Engineer: The target is a MIP18 family-like domain-containing protein from Desulfurococcales, possibly just one domain of it: MTNQDAASKVVERVEKALRRVIVPGFDIDVVSAGIVRLVRVSRDRRRVAIVLDYTGSDPSCFACRFLNWLLWGKLLQRIEEEMRREGFEAVEFFDYRTGLRLGQGEG

The starting nanobody, numbered sequentially along its chain, is: QVQLVESGGGLVRTGGSLRLSCAASGSISSNSYTKWYRQAPGLQREWIATIYDEDFSFYASSVEGRFTGSRENEETVYLYLNNLEPEDTAVYYCEVIDEEARENYWGQGTQVTVSS

The two are predicted to dock like this:
Amino acid sequence: MTNQDAASKVVERVEKALRRVIVPGFDIDVVSAGIVRLVRVSRDRRRVAIVLDYTGSDPSCFACRFLNWLLWGKLLQRIEEEMRREGFEAVEFFDYRTGLRLGQGEG
Amino acid sequence: QVQLVESGGGLVRTGGSLRLSCAASGSISSNSYTKWYRQAPGLQREWIATIYDEDFSFYASSVEGRFTGSRENEETVYLYLNNLEPEDTAVYYCEVIDEEARENYWGQGTQVTVSS
């Protein structure tokens, strides 16, 4: 297995794990809902970055408009738990529209 | 007081390339990161890139695949603009977020003009 093939399999694992996270109040996962906009995994595969439509400005992310700060907190915690279950040592969240890092050091 | 200076802007034809530079006048901590924005006439400032480290760099969909950032060191970051289009015409700004110092620094902007 080449490094490129291994990286592809890691991304697939991340996407599958993210699809297990259901948006509070909706019967839809965070990827399908448009909440998770993209994913990056570090070259050493120990860190994962989850880029979210946190501000809810994108019309295609219907569910983003209905999440308050408490529900966002619970959602990020679920995502972090799933990523740590997949073996990542660090999970970093970023806002898609501003590039701002969201929530850090909770681990 | 740390100040940022963007440079490398200019006039270029469609399909051309430019390298923008964001250079700090003083020390920036190692846990800093750089964001790039642009503002076209009459429009709101648009986020286009965040350069965290070699592994984590993120781009707005409008520039993904064409723009690439790199970090020379804590005080200097580049943004490579490739396959430029007239719609890329704007003033480009960098922002450095120094998490250890808890400071945000902004540059004055550099003009990029893409002619057809």
């Amino acid at each position: 297995m080449t490094n490129q093939d291994a990286a592809s399999k890691v991304v697939e694992r991340v996407e599958k794990a993210l699809r297990r996270v259901i948006v509070p109040g909706f019967d839809i996962d965070v990827v399908s809902a448009g909440i998770v906009r993209l994913v990056r995994v570090s070259r050493d595969r120990r860190r994962v970055a989850i880029v979210l439509d946190y501000t809810g400005s994108d019309p295609s992310c219907f569910a983003c408009r209905f999440l308050n700060w408490l529900l966002w907190g619970k959602l990020l915690q679920r995502i972090e738990e799933e990523m740590r279950r997949e073996g990542f040592e660090a999970v970093e969240f970023f806002d898609y529209r501003t590039g701002l890092r969201l929530g850090q050091g909770e681990g | 007081q740390v100040q940022l200076v963007e440079s490398g802007g200019g006039l270029v034809r469609t399909g051309g390339s430019l390298r923008l530079s964001c250079a700090a006048s003083g020390s920036i901590s190692s846990n800093s990161y750089t964001k790039w924005y642009r503002q076209a006439p009459g429009l709101q400032r648009e986020w286009i890139a965040t350069i965290y480290d070699e592994d984590f760099s993120f781009y707005a969909s409008s520039v993904e695949g064409r723009f690439t950032g790199s970090r020379e060191n804590e005080e200097t970051v580049y943004l490579y603009l490739n396959n430029l289009e007239p719609e890329d015409t704007a003033v480009y700004y960098c922002e450095v977020i120094d998490e250890e110092a808890r400071e945000n620094y902004w540059g004055q902007g550099t003009q990029v003009t893409v002619s057809s």

Where does it sit?

Analyst: On target strands bearing Leu38, Arg40, Arg47, Ala49, Val51, Glu92 and Phe94, and on neighbouring loops bearing Ser42, Arg43, Gly99 and Arg101. The binder reaches them mostly through CDR2. All structures here are computed rather than measured, as is every verdict on whether binding rises, falls or holds.

Engineer: What happens to binding in the K35L/D55F/F56Y/F58V variant?

Analyst: It likely goes down, and the complex cannot be modelled reliably. In CDR2, binder Asp55 originally forms a salt bridge with target Arg43, while binder Phe56 and Phe58 cover the strands. Lys35 in CDR1 only grazes the target. With all four changed, no single swap can be blamed.

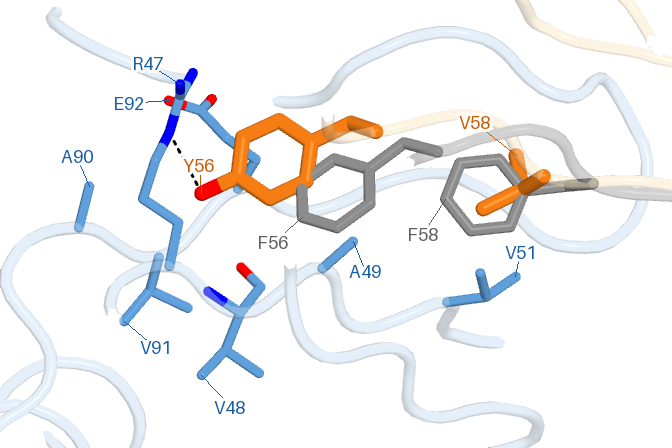
F56Y and F58V near target Arg47, Ala49, Val51 and Glu92, with old side chains gray, new ones orange and target residues blue. In every panel, a dashed line is a polar contact in that particular model; some don't hold up in repeat predictions, and the text doesn't count them.

Engineer: Does T50S/D53G/F56L/S57K leave binding intact?

Analyst: No, it is predicted to impair binding, with no dependable placement. Among these CDR2 residues, Thr50 and Ser57 make only glancing contact, but Asp53 pairs with target Arg47 and Phe56 has a broad footprint. Losing that charge and that ring are plausible causes, though they aren't separated here.

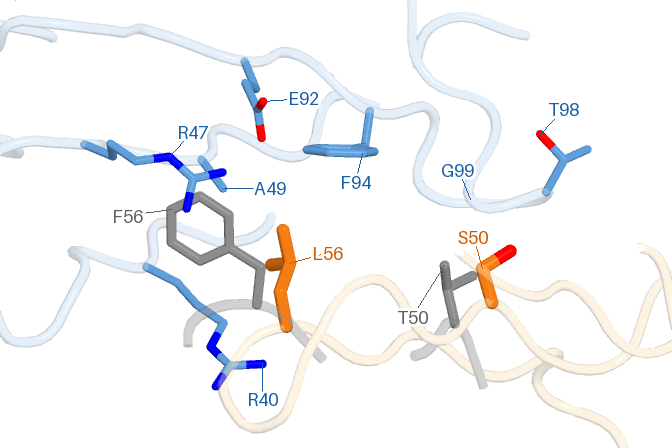
F56L and T50S beside target Arg40, Arg47, Ala49, Phe94 and Gly99.

Engineer: Does the D55G variant lose affinity for the target?

Analyst: Yes, a loss is predicted, and its position on the target becomes uncertain. Binder Asp55 rests against target Ser42 and Arg43, engaging both the charge and the backbone of that arginine. Glycine has no side chain for either job, which probably removes an anchor.

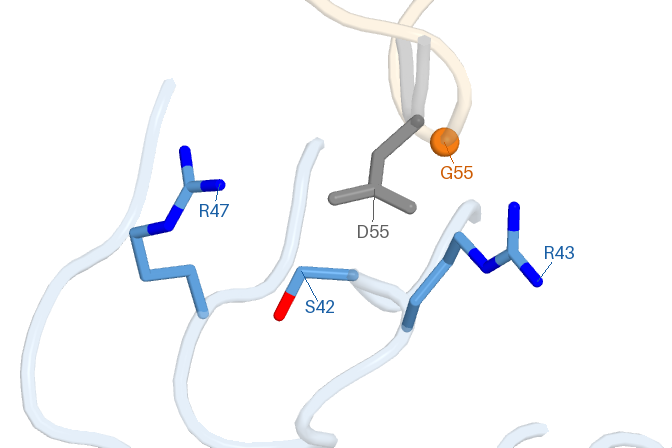
D55G next to target Ser42, Arg43 and Arg47.

Engineer: Does Y33I favour binding or disfavour it?

Analyst: Neither, going by the prediction. Binder Tyr33 in CDR1 just brushes target Arg101, and isoleucine lies more fully against it. That added contact brings no evident benefit, so we keep the starting design.

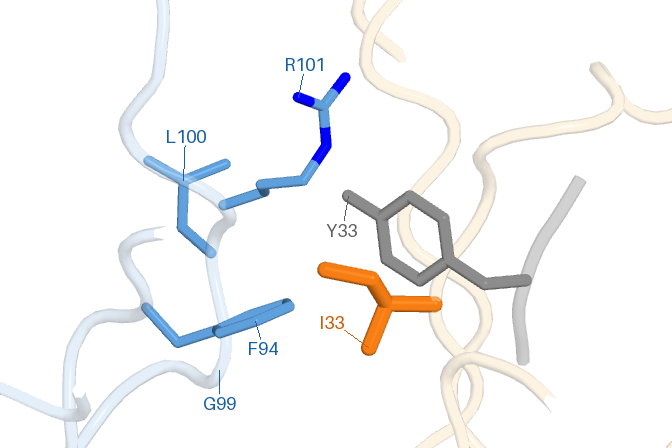
Y33I near target Phe94, Gly99, Leu100 and Arg101.

Engineer: For F56E, which way does binding move?

Analyst: Downward: predicted binding deteriorates, and no convincing complex emerges. Binder Phe56 nestles among target Val41, Ser42, Val48 and Ala49, flanked by Arg40, Arg47 and Glu92. Glutamate could in principle pair with the arginines, but it gives up a broad nonpolar face and may repel target Glu92.

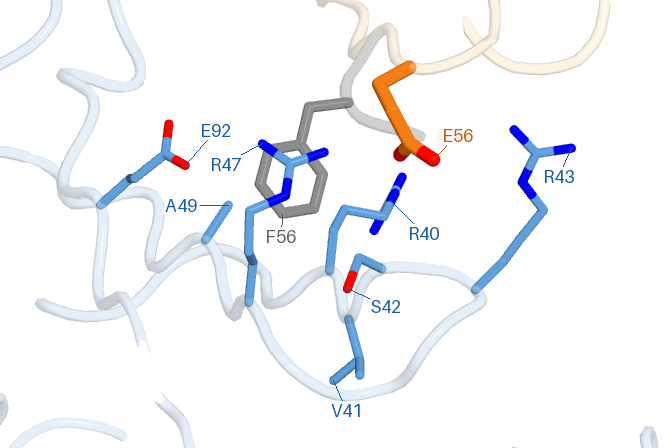
F56E laid onto the earlier design's pose, among target Arg40, Arg47, Ala49 and Glu92.

Engineer: Where does Y33K/D55F/F56Y/F58S land relative to the best design so far?

Analyst: Below it in the predictions, without a trustworthy binding mode. Binder Lys33 would bring positive charge near target Arg101, Phe55 cannot keep the salt bridge to target Arg43, Tyr56 adds a hydroxyl, and Ser58 is too small to span target Leu38, Val51 and Phe94. Any of these could contribute.

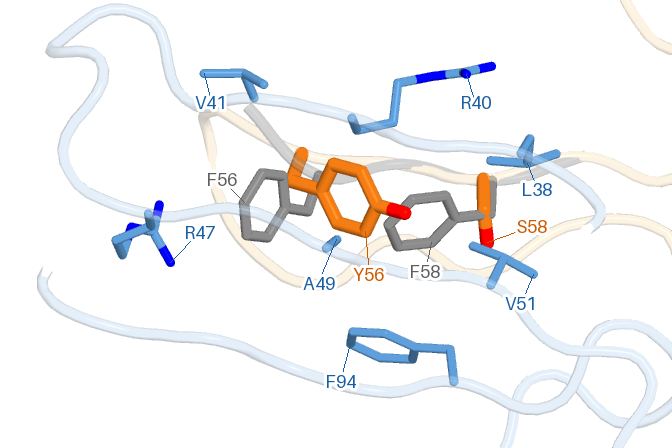
F56Y and F58S laid onto the earlier design's pose, near target Leu38, Arg40, Val51 and Phe94.

Engineer: What happens to binding with F56S?

Analyst: It likely falls, and the model cannot settle on a placement. Serine is uncharged, so repulsion can't explain every loss at binder position 56. It would leave the space over target Ala49, between Arg40 and Arg47, largely empty.

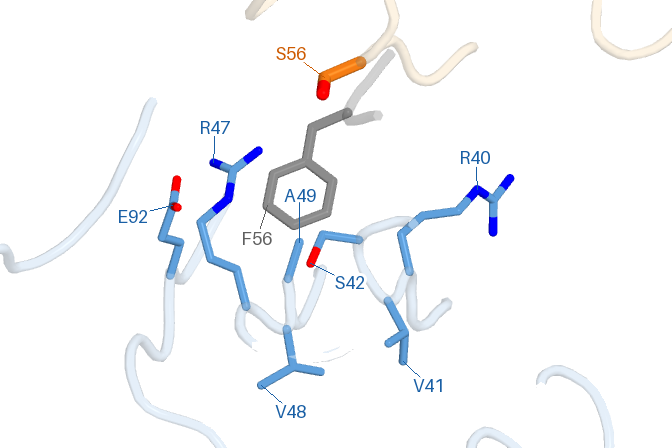
F56S laid onto the earlier design's pose, near target Arg40, Val41, Arg47 and Ala49.

Engineer: Is binding left intact by F56Q?

Analyst: No, it is expected to suffer, and the pose is again doubtful. Glutamine restores some length, but it is flexible and polar. I infer that this patch prefers a flat, nonpolar ring, which can lie against both small hydrophobic residues and arginine side chains.

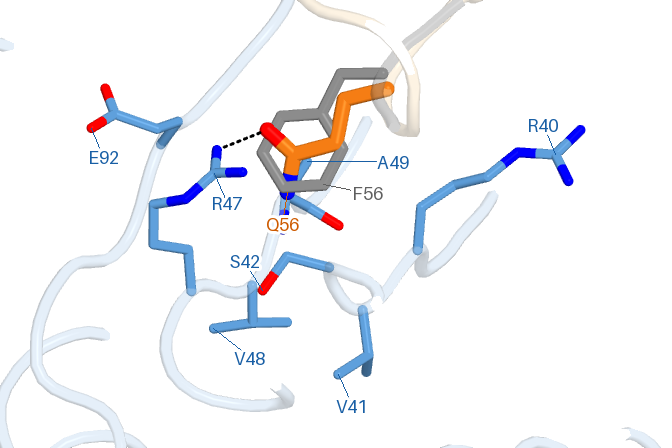
F56Q amid target Arg40, Val48, Ala49 and Glu92.

Engineer: Does the F58I variant lose affinity?

Analyst: No, it gains a great deal of predicted affinity and becomes the best design so far. Binder Phe58 touches target Leu38, Arg40, Ala49, Val51 and Phe94, whereas isoleucine keeps only Val51 and Phe94. Elsewhere, binder Thr50 now meets target Phe94 and hydrogen-bonds to the backbone of target Gly99, and binder Tyr33 bonds to the backbone of target Arg101. The smaller hydrophobic side chain may let its neighbours settle closer in this setting.

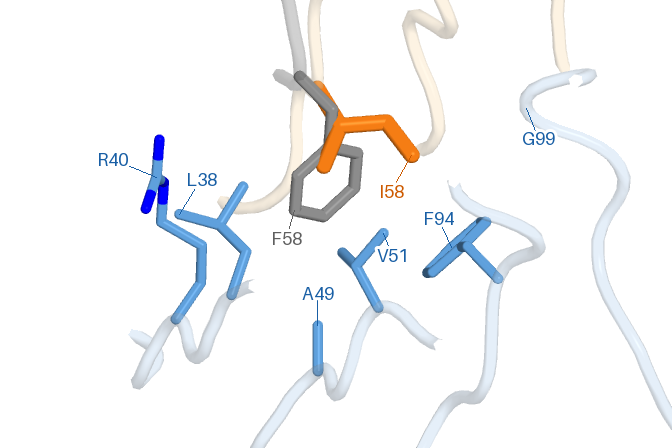
F58I with target Leu38, Arg40, Ala49, Val51, Phe94 and Gly99.

Engineer: With Ile58 carried forward, does Y52P favour binding or disfavour it?

Analyst: It strongly disfavours predicted binding. In this design, CDR2's Tyr52 lies against target Glu92, Phe94 and Arg101, and hydrogen-bonds to both charged residues. Proline reaches only Phe94 and may distort the loop. Binder Asp53 also ends up close to the like charge of target Glu92. A new contact between binder Lys35 and target Gly99 doesn't make up for this.

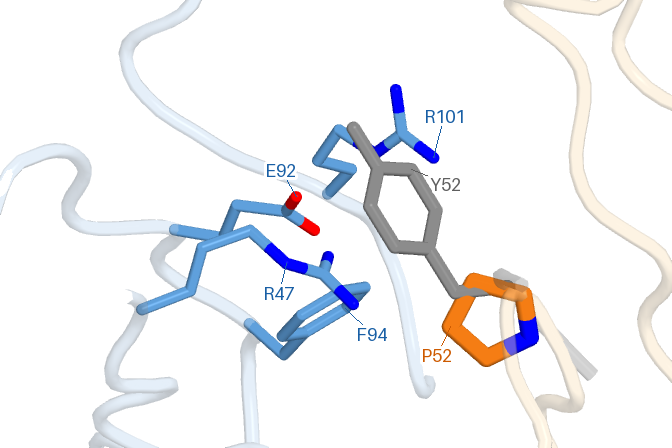
Y52P near target Arg47, Glu92, Phe94 and Arg101.

Engineer: In which direction does T34N/Y52P/E54K/I58F take binding?

Analyst: Downward, as computed. Binder Pro52 again touches only target Phe94, with binder Asp53 near target Glu92. Binder Phe56 loses contact with Glu92, and binder Glu64 loses a salt bridge to target Arg40. Binder position 34 has no lasting contact, Lys54 preserves a backbone hydrogen bond to target Arg43, and Phe58 regains target Leu38. Proline is the main suspect, given its showing alone.

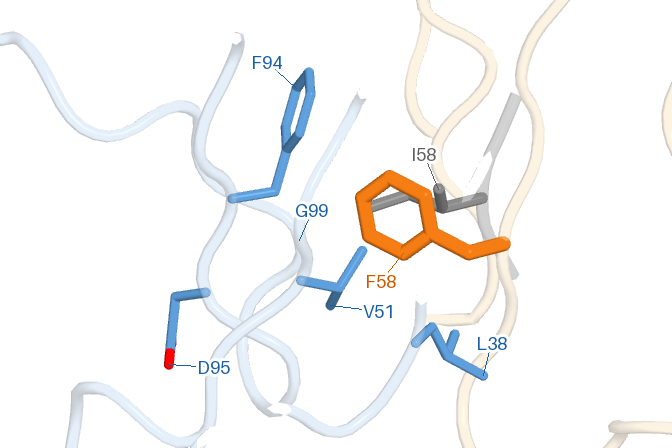
I58F beside target Leu38, Val51 and Phe94.

Engineer: Where does Y52L land against the best design so far?

Analyst: Far above it in the predictions, so Leu52 joins Ile58. Leucine gives up tyrosine's hydrogen bonds but still contacts target Glu92, Phe94 and Arg101, and binder Asn31 in CDR1 gains a hydrogen bond to Arg101. Those tyrosine bonds thus look dispensable. What seems to matter is filling the space, which leucine does and proline doesn't.

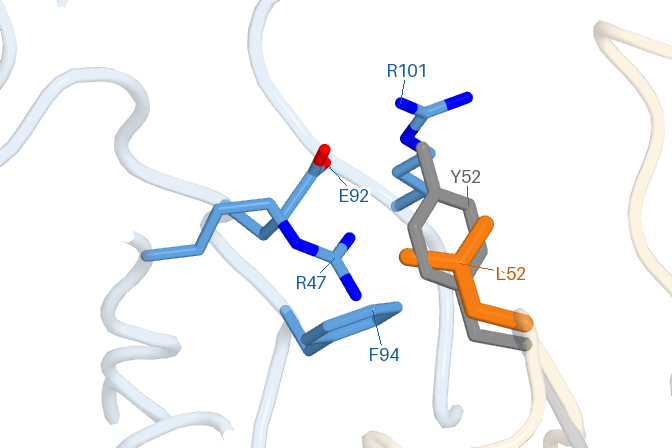
Y52L among target Arg47, Glu92, Phe94 and Arg101.

Engineer: What does F56H do to binding?

Analyst: It likely drops sharply, and no credible pose remains. Histidine offers a flat ring, but a smaller, more polar one than binder Phe56. Aromatic character alone appears insufficient over target Val41, Val48 and Ala49.

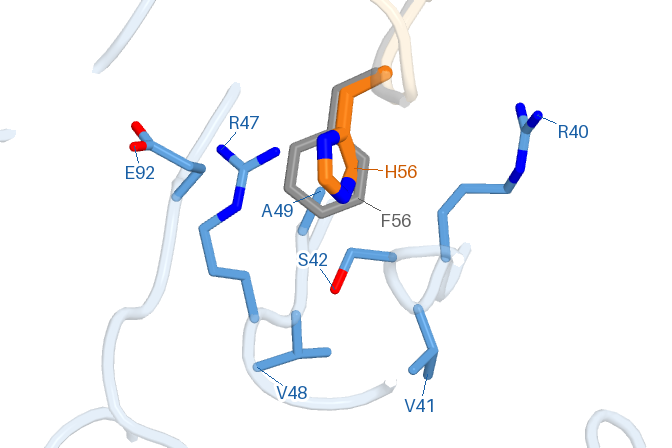
F56H laid onto the earlier design's pose, near target Arg40, Val41, Val48 and Ala49.

Engineer: Does Y33D/L52S/D55Y/E99Y leave binding intact?

Analyst: No, predicted binding is badly impaired. Binder Asp33 trades tyrosine's packing and backbone bond at target Arg101 for a salt bridge, and Tyr99 in CDR3 leans on target Arg101 and Gln104. But binder Ser52 retains only target Phe94, which binder Thr50 no longer reaches. Binder Tyr55 loses aspartate's salt bridges to target Arg43 and Arg47, along with its backbone bond. These losses probably outweigh the additions, though none is isolated.

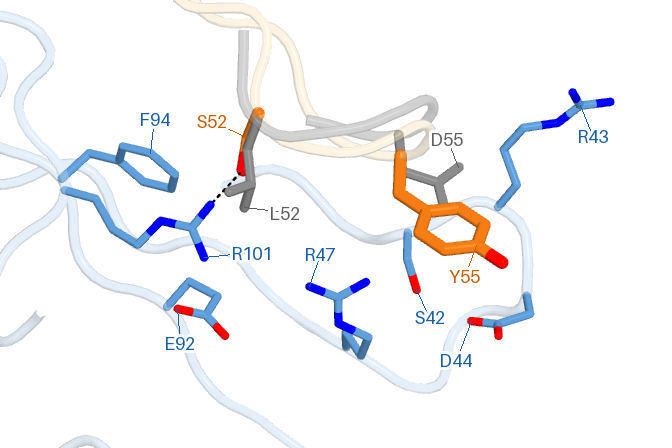
D55Y and L52S near target Ser42, Arg43, Arg47, Glu92 and Phe94.

Engineer: Does the I58F/E99D/A101V/N104S variant lose affinity?

Analyst: No, it gains predicted affinity, and all four swaps carry forward. Binder Ile58 touches only target Phe94 by now, while the restored phenylalanine also covers Leu38, Arg40, Ala49 and Val51. In CDR3, Glu99 merely skims target Arg101 and Gln104, whereas the shorter Asp99 forms a salt bridge with the first and rests on the second. Binder Val101 and Ser104 make no persistent contact, and binder Leu52 loses touch with target Arg101. No swap earns sole credit, but the preferred side chain at 58 may depend on its neighbours.

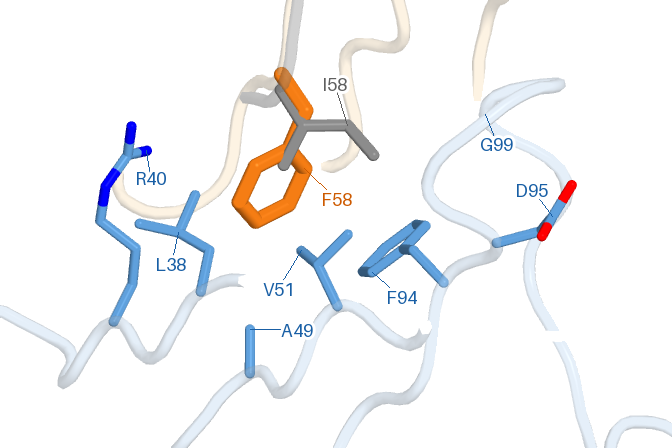
I58F against target Leu38, Arg40, Ala49, Val51 and Phe94.

Engineer: Does D55L favour binding or disfavour it?

Analyst: It heavily disfavours it in the model. Leucine is close to aspartate in size but uncharged, so the salt bridges to target Arg43 and Arg47 vanish, leaving a main-chain hydrogen bond with Arg43. Binder Asn31 also lets go of target Arg101, and framework Trp47 comes off target Arg97 and Thr98, although binder Lys35 gains a bond to the backbone of target Gly99. Together with the glycine result, this suggests that the carboxylate helps hold the wider interface in place.

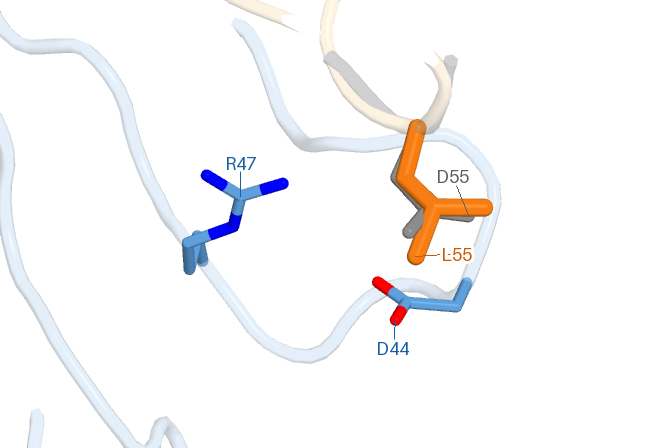
D55L near target Asp44 and Arg47, with the old binder laid onto the new pose.

Engineer: Which design is best overall?

Analyst: The one carrying Y52L/E99D/A101V/N104S relative to the start, with Phe58 restored. It is predicted to bind far better than the starting design, through a confidently modelled interface. Its sequence is: QVQLVESGGGLVRTGGSLRLSCAASGSISSNSYTKWYRQAPGLQREWIATILDEDFSFYASSVEGRFTGSRENEETVYLYLNNLEPEDTAVYYCEVIDDEVRESYWGQGTQVTVSS

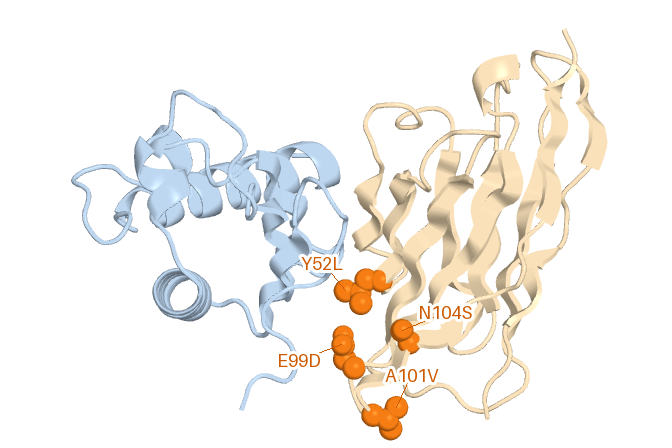
The whole final complex, with the target pale blue, the binder pale orange and side chains that differ from the start as orange spheres.

Engineer: So what does this target want from a binder?

Analyst: The predictions favour a hydrophobic CDR2 centre edged with acidic residues. On the binder, that means phenylalanine at 56 over the target's strands, leucine at 52 against target Glu92 and Phe94, and phenylalanine or isoleucine at 58, depending on context. Binder Asp55 should stay to engage target Arg43 and Arg47, with Asp53 and Glu54 alongside. Binder Asn31, Tyr33 and Asp99 gather around target Arg101, while binder Trp47 and Thr50 meet the loop around target Gly99, though the evidence for each is thinner.

The predictions argue against small, polar or charged replacements at binder position 56, proline at 52, and removing the charge at 55. They also caution against judging a swap by its own contacts alone, since the largest predicted gains come from smaller side chains accompanied by new hydrogen bonds elsewhere.